# Substitutions in a minibinder against a DUF507 family protein

The target is a bacterial DUF507 family protein.

Target sequence: MRRVSVDSLRPGMKLAKPVIKDMTTLLGEGTELTDRLIAKIKNLTIADVVIDAPREDGITKETLLRQLDLRFQDRDTEPYMALIKRLVREHIEDIHE

Starting minibinder: NNNNRRKGLIVAPKSYEEKEDEIDGKKAKVIRITLDALFIDGEVIRPRELIVIVPADSSEEKKEEEITIKLKKKLKQNFPQ

Structure prediction before any mutation:
């Protein structure tokens, strides 16, 4: 499960914990968020909610490495770009291990 | 999940420039590499500039060594573990 700022909520996310205000459950555990529900949550005085997102616990190493490859695509022949890409890859591996 | 911000590092090449200059009466190569750093949600944190100054007759190995030192330092400073 993951705590997500209300400003980062997207349709399709599911609540891992109920949204409670003044001892009253407004949205139950497992509720799938829609644009309307997100707007309602933003009108509450709460900063974040808990989302059931086992794969959404930040950005995975695989995603970071894929983005690195895409951003350096077709630039391997430019001076030093292969070196820079390798060093950044090593840094990504270090912070995820 | 404050720890996730540090895990979102994406580095993209922006520009490369190398020019010859004179520093302290000697010819030198000034290598300037600009990189963008951003989180996966698309927000660019800040462009980063890597400036390497070596003697003009430096080997490619020396240039790579200096780039490596400065890049590793920048990565630690801007994207700590």
């Amino acid at each position: 499960m993951r705590r997500v700022s209300v400003d980062s909520l997207r349709p399709g996310m599911k609540l891992a914990k109920p949204v409670i205000k003044d001892m009253t459950t407004l949205l139950g555990e497992g509720t799938e968020l829609t644009d309307r529900l997100i707007a309602k949550i933003k009108n509450l005085t709460i900063a974040d909610v808990v989302i059931d997102a086992p794969r959404e616990d930040g950005i995975t190493k695989e995603t970071l490495l894929r983005q690195l490859d895409l951003r350096f695509q077709d630039r391997d022949t430019e001076p030093y770009m292969a070196l820079i890409k390798r060093l950044v890859r090593e840094h990504i591996e270090d912070i995820h291990e | 999940n404050n720890n996730n911000r540090r895990k979102g590092l994406i580095v993209a090449p922006k520009s490369y420039e190398e020019k010859e200059d004179e520093i302290d009466g000697k010819k030198a190569k000034v290598i300037r590499i600009t990189l963008d750093a951003l989180f996966i949600d698309g927000e660019v944190i800040r462009p980063r500039e890597l400036i390497v100054i070596v003697p003009a007759d430096s080997s490619e190995e020396k240039k790579e060594e200096e780039i490596t030192i400065k890049l590793k330092k920048k990565l630690k400073q801007n994207f700590p573990q």

Every structure and binding outcome here comes from computational prediction, and none has been measured.

## Design 1

P13T + I67V gives a predicted loss against the starting design, the current lead. In the lead, binder Pro13 on strand 1 rests against target Phe72, Arg75 and Met81, while Ile67 on the binder helix meets target Tyr80 and Leu83. The variant cannot be placed reliably, so weaker packing at either site is only a possible explanation.

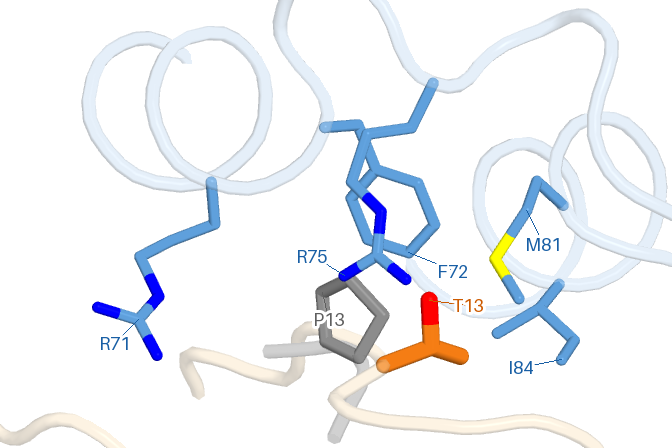
P13T beside target Phe72, Arg75 and Met81, with the old side chain gray, the new one orange and target residues blue. Each close-up shows one of several predicted models, with close polar atoms joined by dashes; a bond that most other predictions lack is treated as absent in the text.

## Design 2

I10D + E64L + L75S brings a large predicted loss. In the current lead, binder Ile10 contacts target Gln67 and Arg71, binder Glu64 meets target Tyr80 and Leu83, and binder Leu75 meets target Val88 and His91. No dependable pose emerges. Making two hydrophobic contact residues polar plausibly hurts, but the three effects cannot be separated.

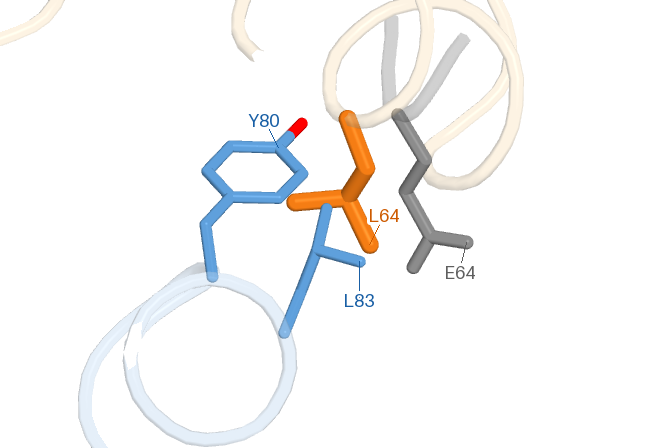
E64L laid onto the earlier pose, with target Tyr80 and Leu83.

## Design 3

I33L + L35F leaves predicted binding about the same. Both binder positions lie on strand 2 and touch target Ile84 before and after, suggesting that this patch accepts different hydrophobic shapes. The pose shifts: binder Phe79 gains packing against target His91 and Ile95, while binder Ile10, Ala12 and Ile40 each lose a contact.

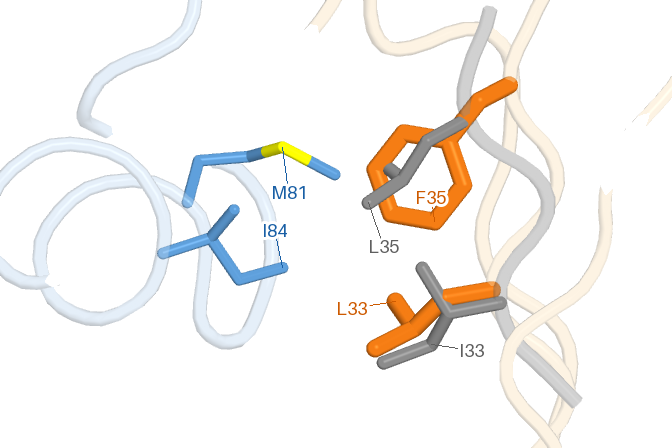
I33L + L35F near target Met81 and Ile84, with the old binder laid onto the new pose.

## Design 4

I10V + E60K is neutral in the prediction. The shorter binder Val10 keeps target Gln67 but no longer reaches target Arg71. On the binder helix, Lys60 gives up the hydrogen bond that glutamate makes to target Tyr80. Neither lost contact appears essential.

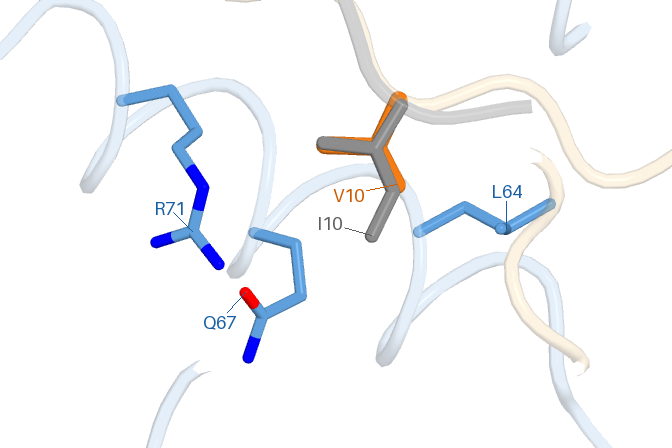
I10V near target Leu64, Gln67 and Arg71, with the old binder laid onto the new pose.

## Design 5

With N1H + Y16W, predicted binding holds level. Binder position 1 has no lasting target contact in either form. On strand 1, the larger Trp16 keeps target Pro79 and Tyr80 and adds Met81. Binder Glu18 replaces Glu60 as the hydrogen-bond partner of target Tyr80, and lost interactions with target Gln67 and Arg75 may offset the extra packing.

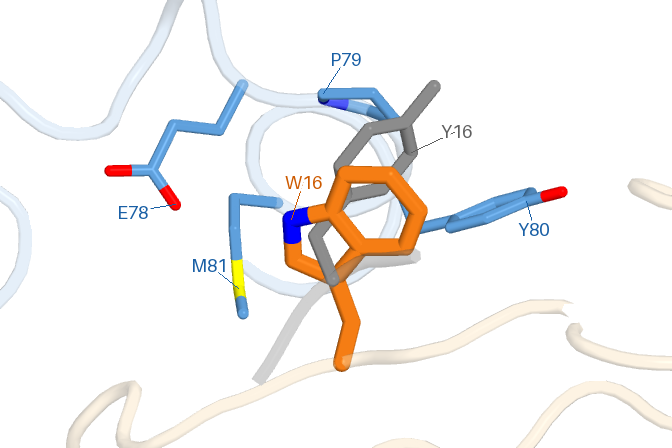
Y16W with target Pro79, Tyr80 and Met81.

## Design 6

I40V + F79L yields neither a predicted gain nor a loss. Binder Val40 on strand 2 retains target Ile59 and adds Leu64 and Gln67. In the binder's terminal loop, position 79 loses its backbone hydrogen bond to target His91. The effects may cancel, or both may be small.

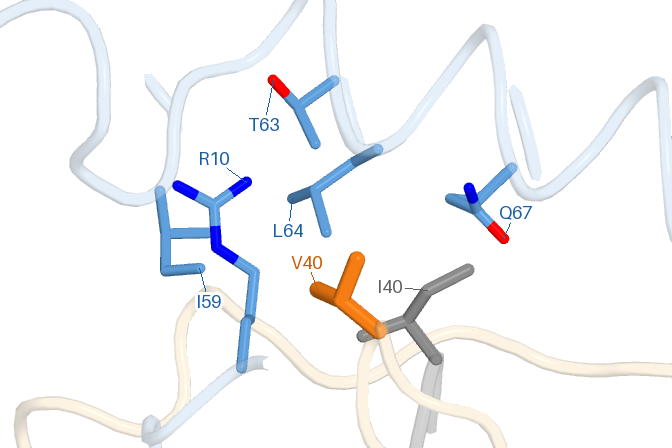
I40V with target Ile59, Leu64 and Gln67.

## Design 7

A large predicted loss follows I31M + E60K + L71K. The variant has no trustworthy pose. In the current lead, binder Ile31 only grazes target Tyr80, while binder Leu71 lies against target Ile84 and Leu87. Since E60K is tolerated in design 4, the likeliest cause is lysine's charge facing that hydrophobic pair, though L71K is not tested alone.

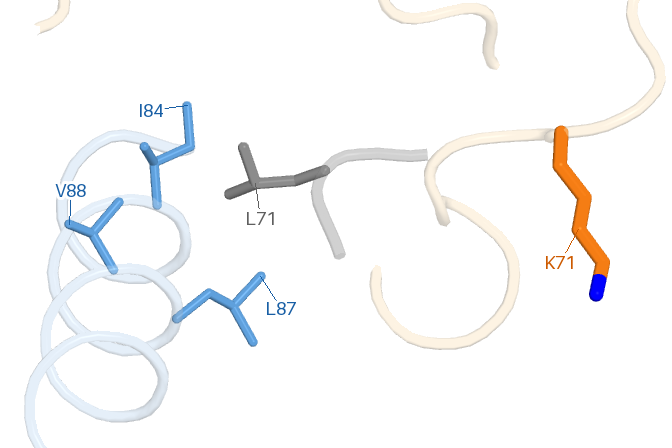
L71K laid onto the earlier pose, with target Ile84, Leu87 and Val88.

## Design 8

A12Y + E60L makes little predicted difference. Binder Tyr12 leans on target Arg71 as alanine does, and binder Leu60 trades a hydrogen bond with target Tyr80 for packing. In the shifted pose, binder Glu18 bonds to that tyrosine, while binder Ile10 and Leu75 lose target Gln67 and Val88, respectively.

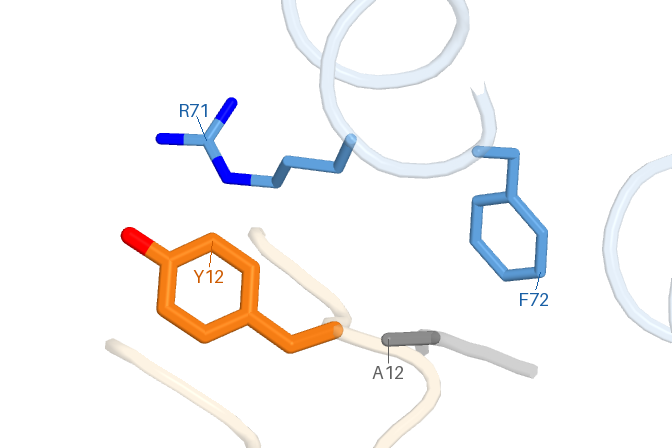
A12Y with target Arg71 and Phe72.

## Design 9

Predicted binding is essentially unchanged by K7N + L9V. Both strand 1 positions only brush the target before and after, with target Leu64 nearby throughout. These smaller side chains probably have little to lose in this pose.

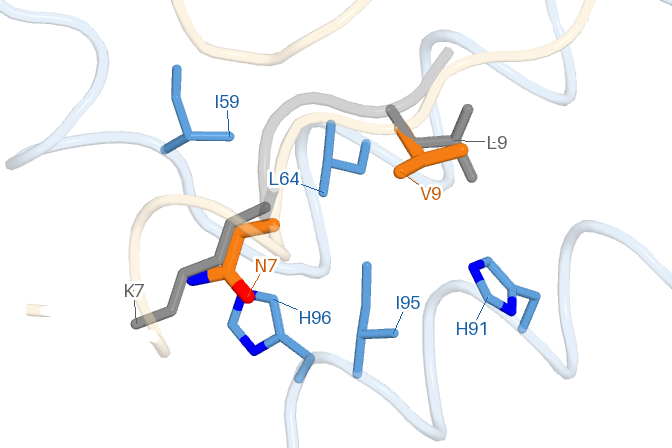
K7N + L9V near target Ile59, Leu64 and Ile95, with the old binder laid onto the new pose.

## Design 10

A12K + K14Q roughly matches the current lead in the prediction. Binder Lys12 still lies against target Arg71 despite their like charges, perhaps because flexible side chains can ease the repulsion. Binder position 14 stays in marginal contact with target Arg75.

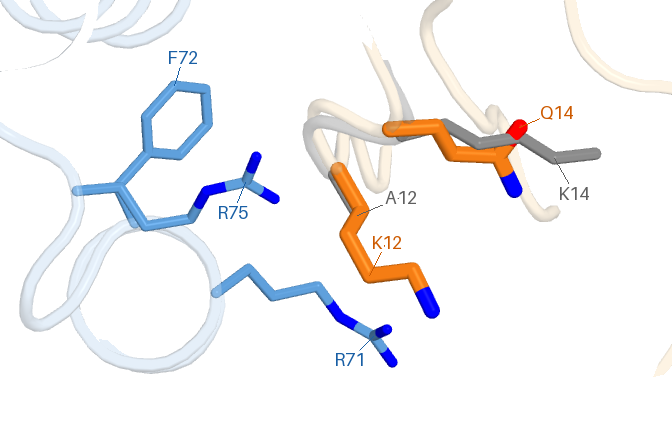
A12K + K14Q with target Arg71, Phe72 and Arg75.

## Design 11

A28V + L35F + E43D produces a large predicted gain and becomes the current lead, with all three substitutions carried forward. Binder Val28 makes no stable target contact, binder Phe35 keeps target Ile84, and binder loop residue Asp43 now skims target Arg2 and Glu56.

More changes elsewhere. Binder Leu9 and Val11 gain packing against target Ile92 and Phe72, respectively, and binder Asp36 forms a salt bridge with target Lys14, while backbone hydrogen bonds to target Arg75 and His91 disappear. Better seating of the strands may explain the gain. No single substitution earns the credit, particularly as L35F also appears in the neutral design 3.

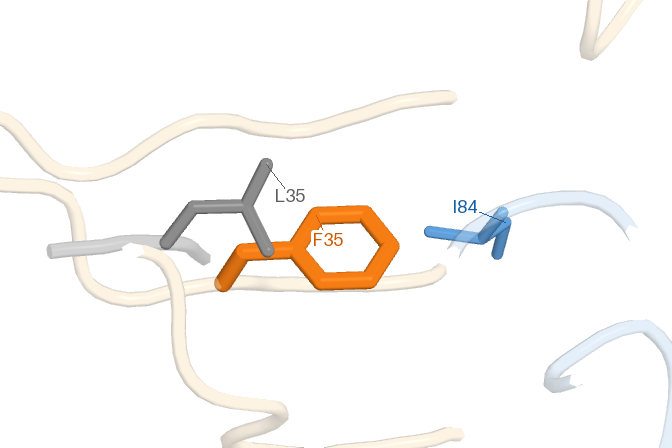
L35F beside target Ile84, with the old binder laid onto the new pose.

## Design 12

E64Q + L75Y shows no appreciable predicted change from the new lead. Binder Gln64 preserves packing with target Tyr80 and Leu83, suggesting that the charge is dispensable. Binder Tyr75 keeps target His91 and adds Ile95. Among the possible offsets, binder Leu9 loses target Ile92 and binder Asp36 approaches the like-charged target Glu32.

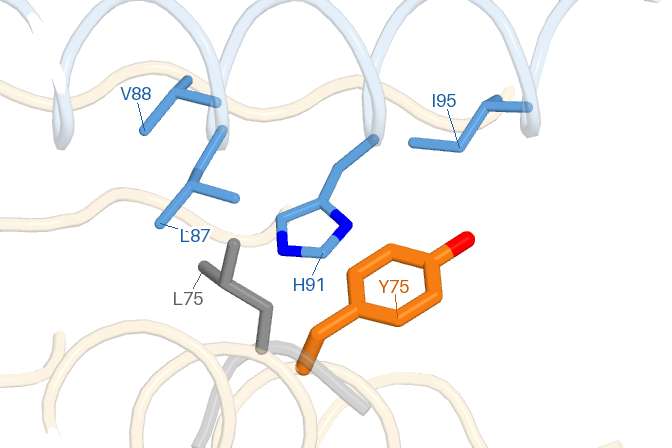
L75Y with target Val88, His91 and Ile95.

## Design 13

P13R + I45M + Q81E results in a predicted loss. Binder Arg13 forms a salt bridge with target Glu78, but loses proline's contact with target Phe72 and brings positive charge close to target Arg75. Binder Met45 retains target Arg2 and Met13, and binder position 81 remains unengaged. Proline's removal is the probable cause, consistent with design 1, although neither design isolates it.

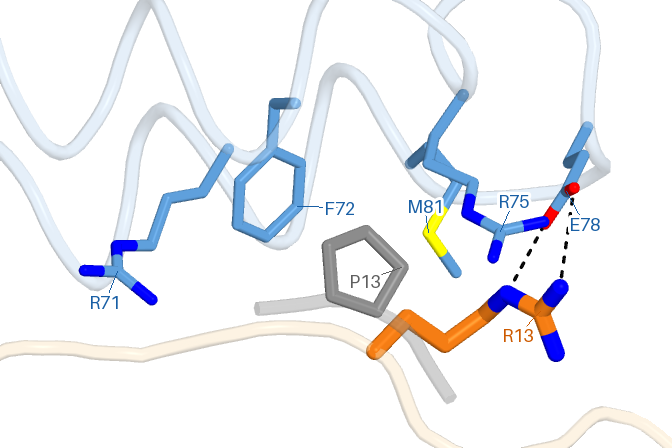
P13R with target Phe72, Arg75, Glu78 and Met81.

## Design 14

For E60T + E64D, the predicted loss is large. Binder Thr60 drops the hydrogen bond to target Tyr80, and the shorter binder Asp64 keeps target Leu83 but loses Tyr80. The binder moves and the salt bridge to target Lys14 breaks, though binder Glu18 now bonds to the tyrosine. Since earlier designs tolerate substitutions at binder position 60, reduced reach at 64, or the combination, seems responsible.

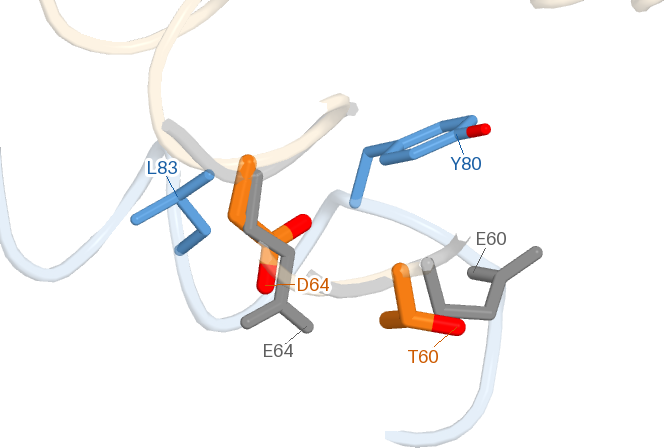
E60T + E64D with target Tyr80 and Leu83.

## Design 15

G8P + V44F incurs a large predicted loss. Binder Pro8 presses more closely than glycine on target Leu64 and Ile95, while binder Phe44 loses valine's faint contact with target Arg10. The pose shifts, and binder Lys7, Leu9 and Val11 lose contacts with target His96, Ile92 and Phe72, respectively. Proline restricts the backbone and lacks an amide hydrogen, so it may distort this part of strand 1.

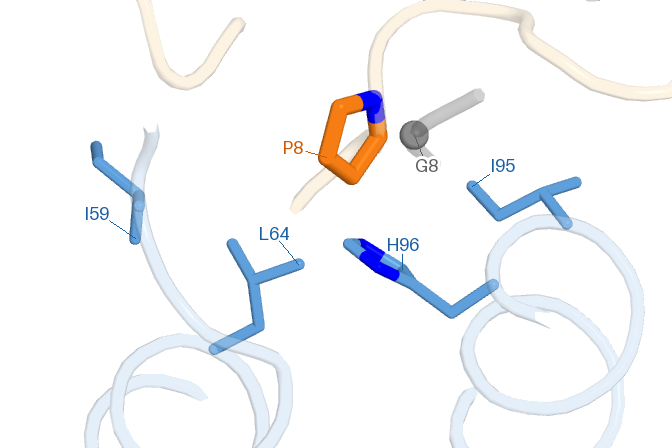
G8P with target Ile59, Leu64, Ile95 and His96.

## Design 16

I10A + I40L ends in a large predicted loss. In the current lead, both binder isoleucines touch target Pro54, with Ile10 also meeting target Gln67 and Ile40 meeting target Ile59. Neither replacement holds these contacts. The binder repositions, gaining other hydrogen bonds but losing Phe35's contact with target Ile84 and the salt bridge to target Lys14. Valine is tolerated at each site in the starting design, suggesting a preference for β-branched side chains, which suit strands.

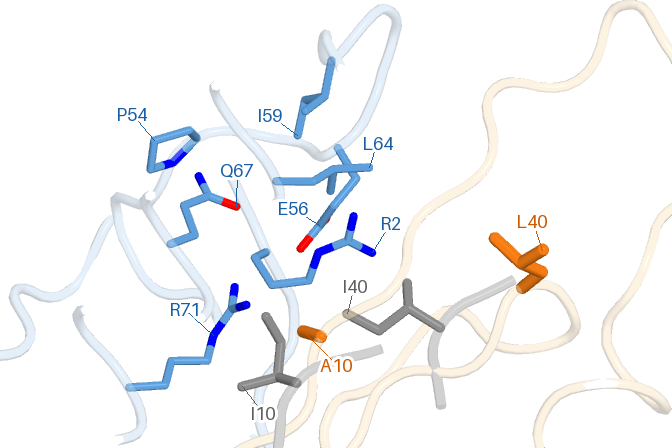
I10A + I40L with target Pro54, Ile59, Gln67 and Arg71.

## Design 17

L71M + K76R gives a predicted gain, and both substitutions enter the current lead. Binder Met71 keeps target Ile84 and Leu87, and binder Arg76, like lysine, only grazes target His91. Binder Phe35 adds target Phe72 and Met81, binder Lys7 gains target Ile95, and binder Ile40 loses target Ile59. Flexible methionine may let the interface settle, but contacts at the substituted positions do not explain the gain.

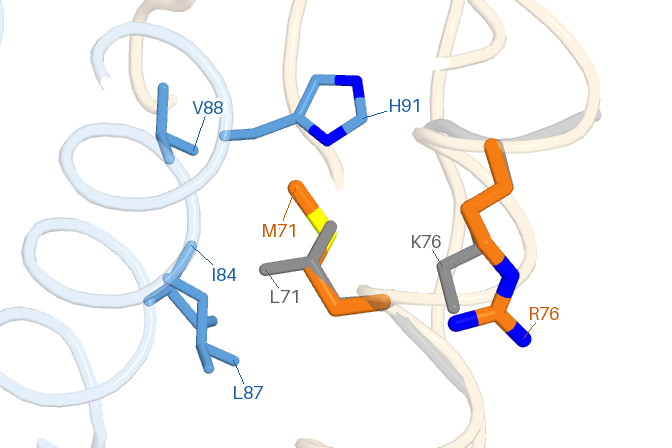
L71M + K76R with target Ile84, Leu87, Val88 and His91.

## What the predictions favor

Design 17 is the best overall, a large predicted gain over the start with a confidently modelled interface. It carries A28V + L35F + E43D + L71M + K76R.

Final sequence: NNNNRRKGLIVAPKSYEEKEDEIDGKKVKVIRITFDALFIDGDVIRPRELIVIVPADSSEEKKEEEITIKMKKKLRQNFPQ

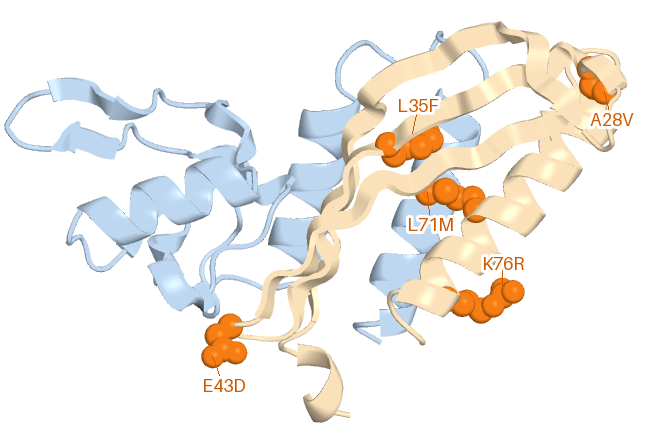
The final complex, with the target pale blue, the binder pale orange and side chains that differ from the start as orange spheres.

The predictions favor broad, mostly hydrophobic coverage of target Phe72, Tyr80, Met81, Leu83, Ile84, Leu87, Val88 and Ile92. The binder's strands supply Leu9, Val11, Pro13, Tyr16, Ile33 and Phe35, and its helix supplies Ile67, Met71 and Leu75. Beyond this patch, binder Asp36 pairs with target Lys14, and binder Ile45 and Pro47 cover target Met13.

On the binder, the preferred pattern is glycine at 8, proline at 13, β-branched hydrophobic residues at 10 and 40, the reach of glutamate or glutamine at 64, and sizeable hydrophobic side chains at 71 and 75. Position 12 accepts varied chemistry, as does 60 while Glu64 is intact. Predicted losses accompany proline at 8, replacement of Pro13, alanine or aspartate at 10, aspartate or leucine at 64, lysine at 71 and serine at 75. These preferences are inferred from grouped substitutions, and together they favor preserving packing across the whole interface over adding one local contact at its expense.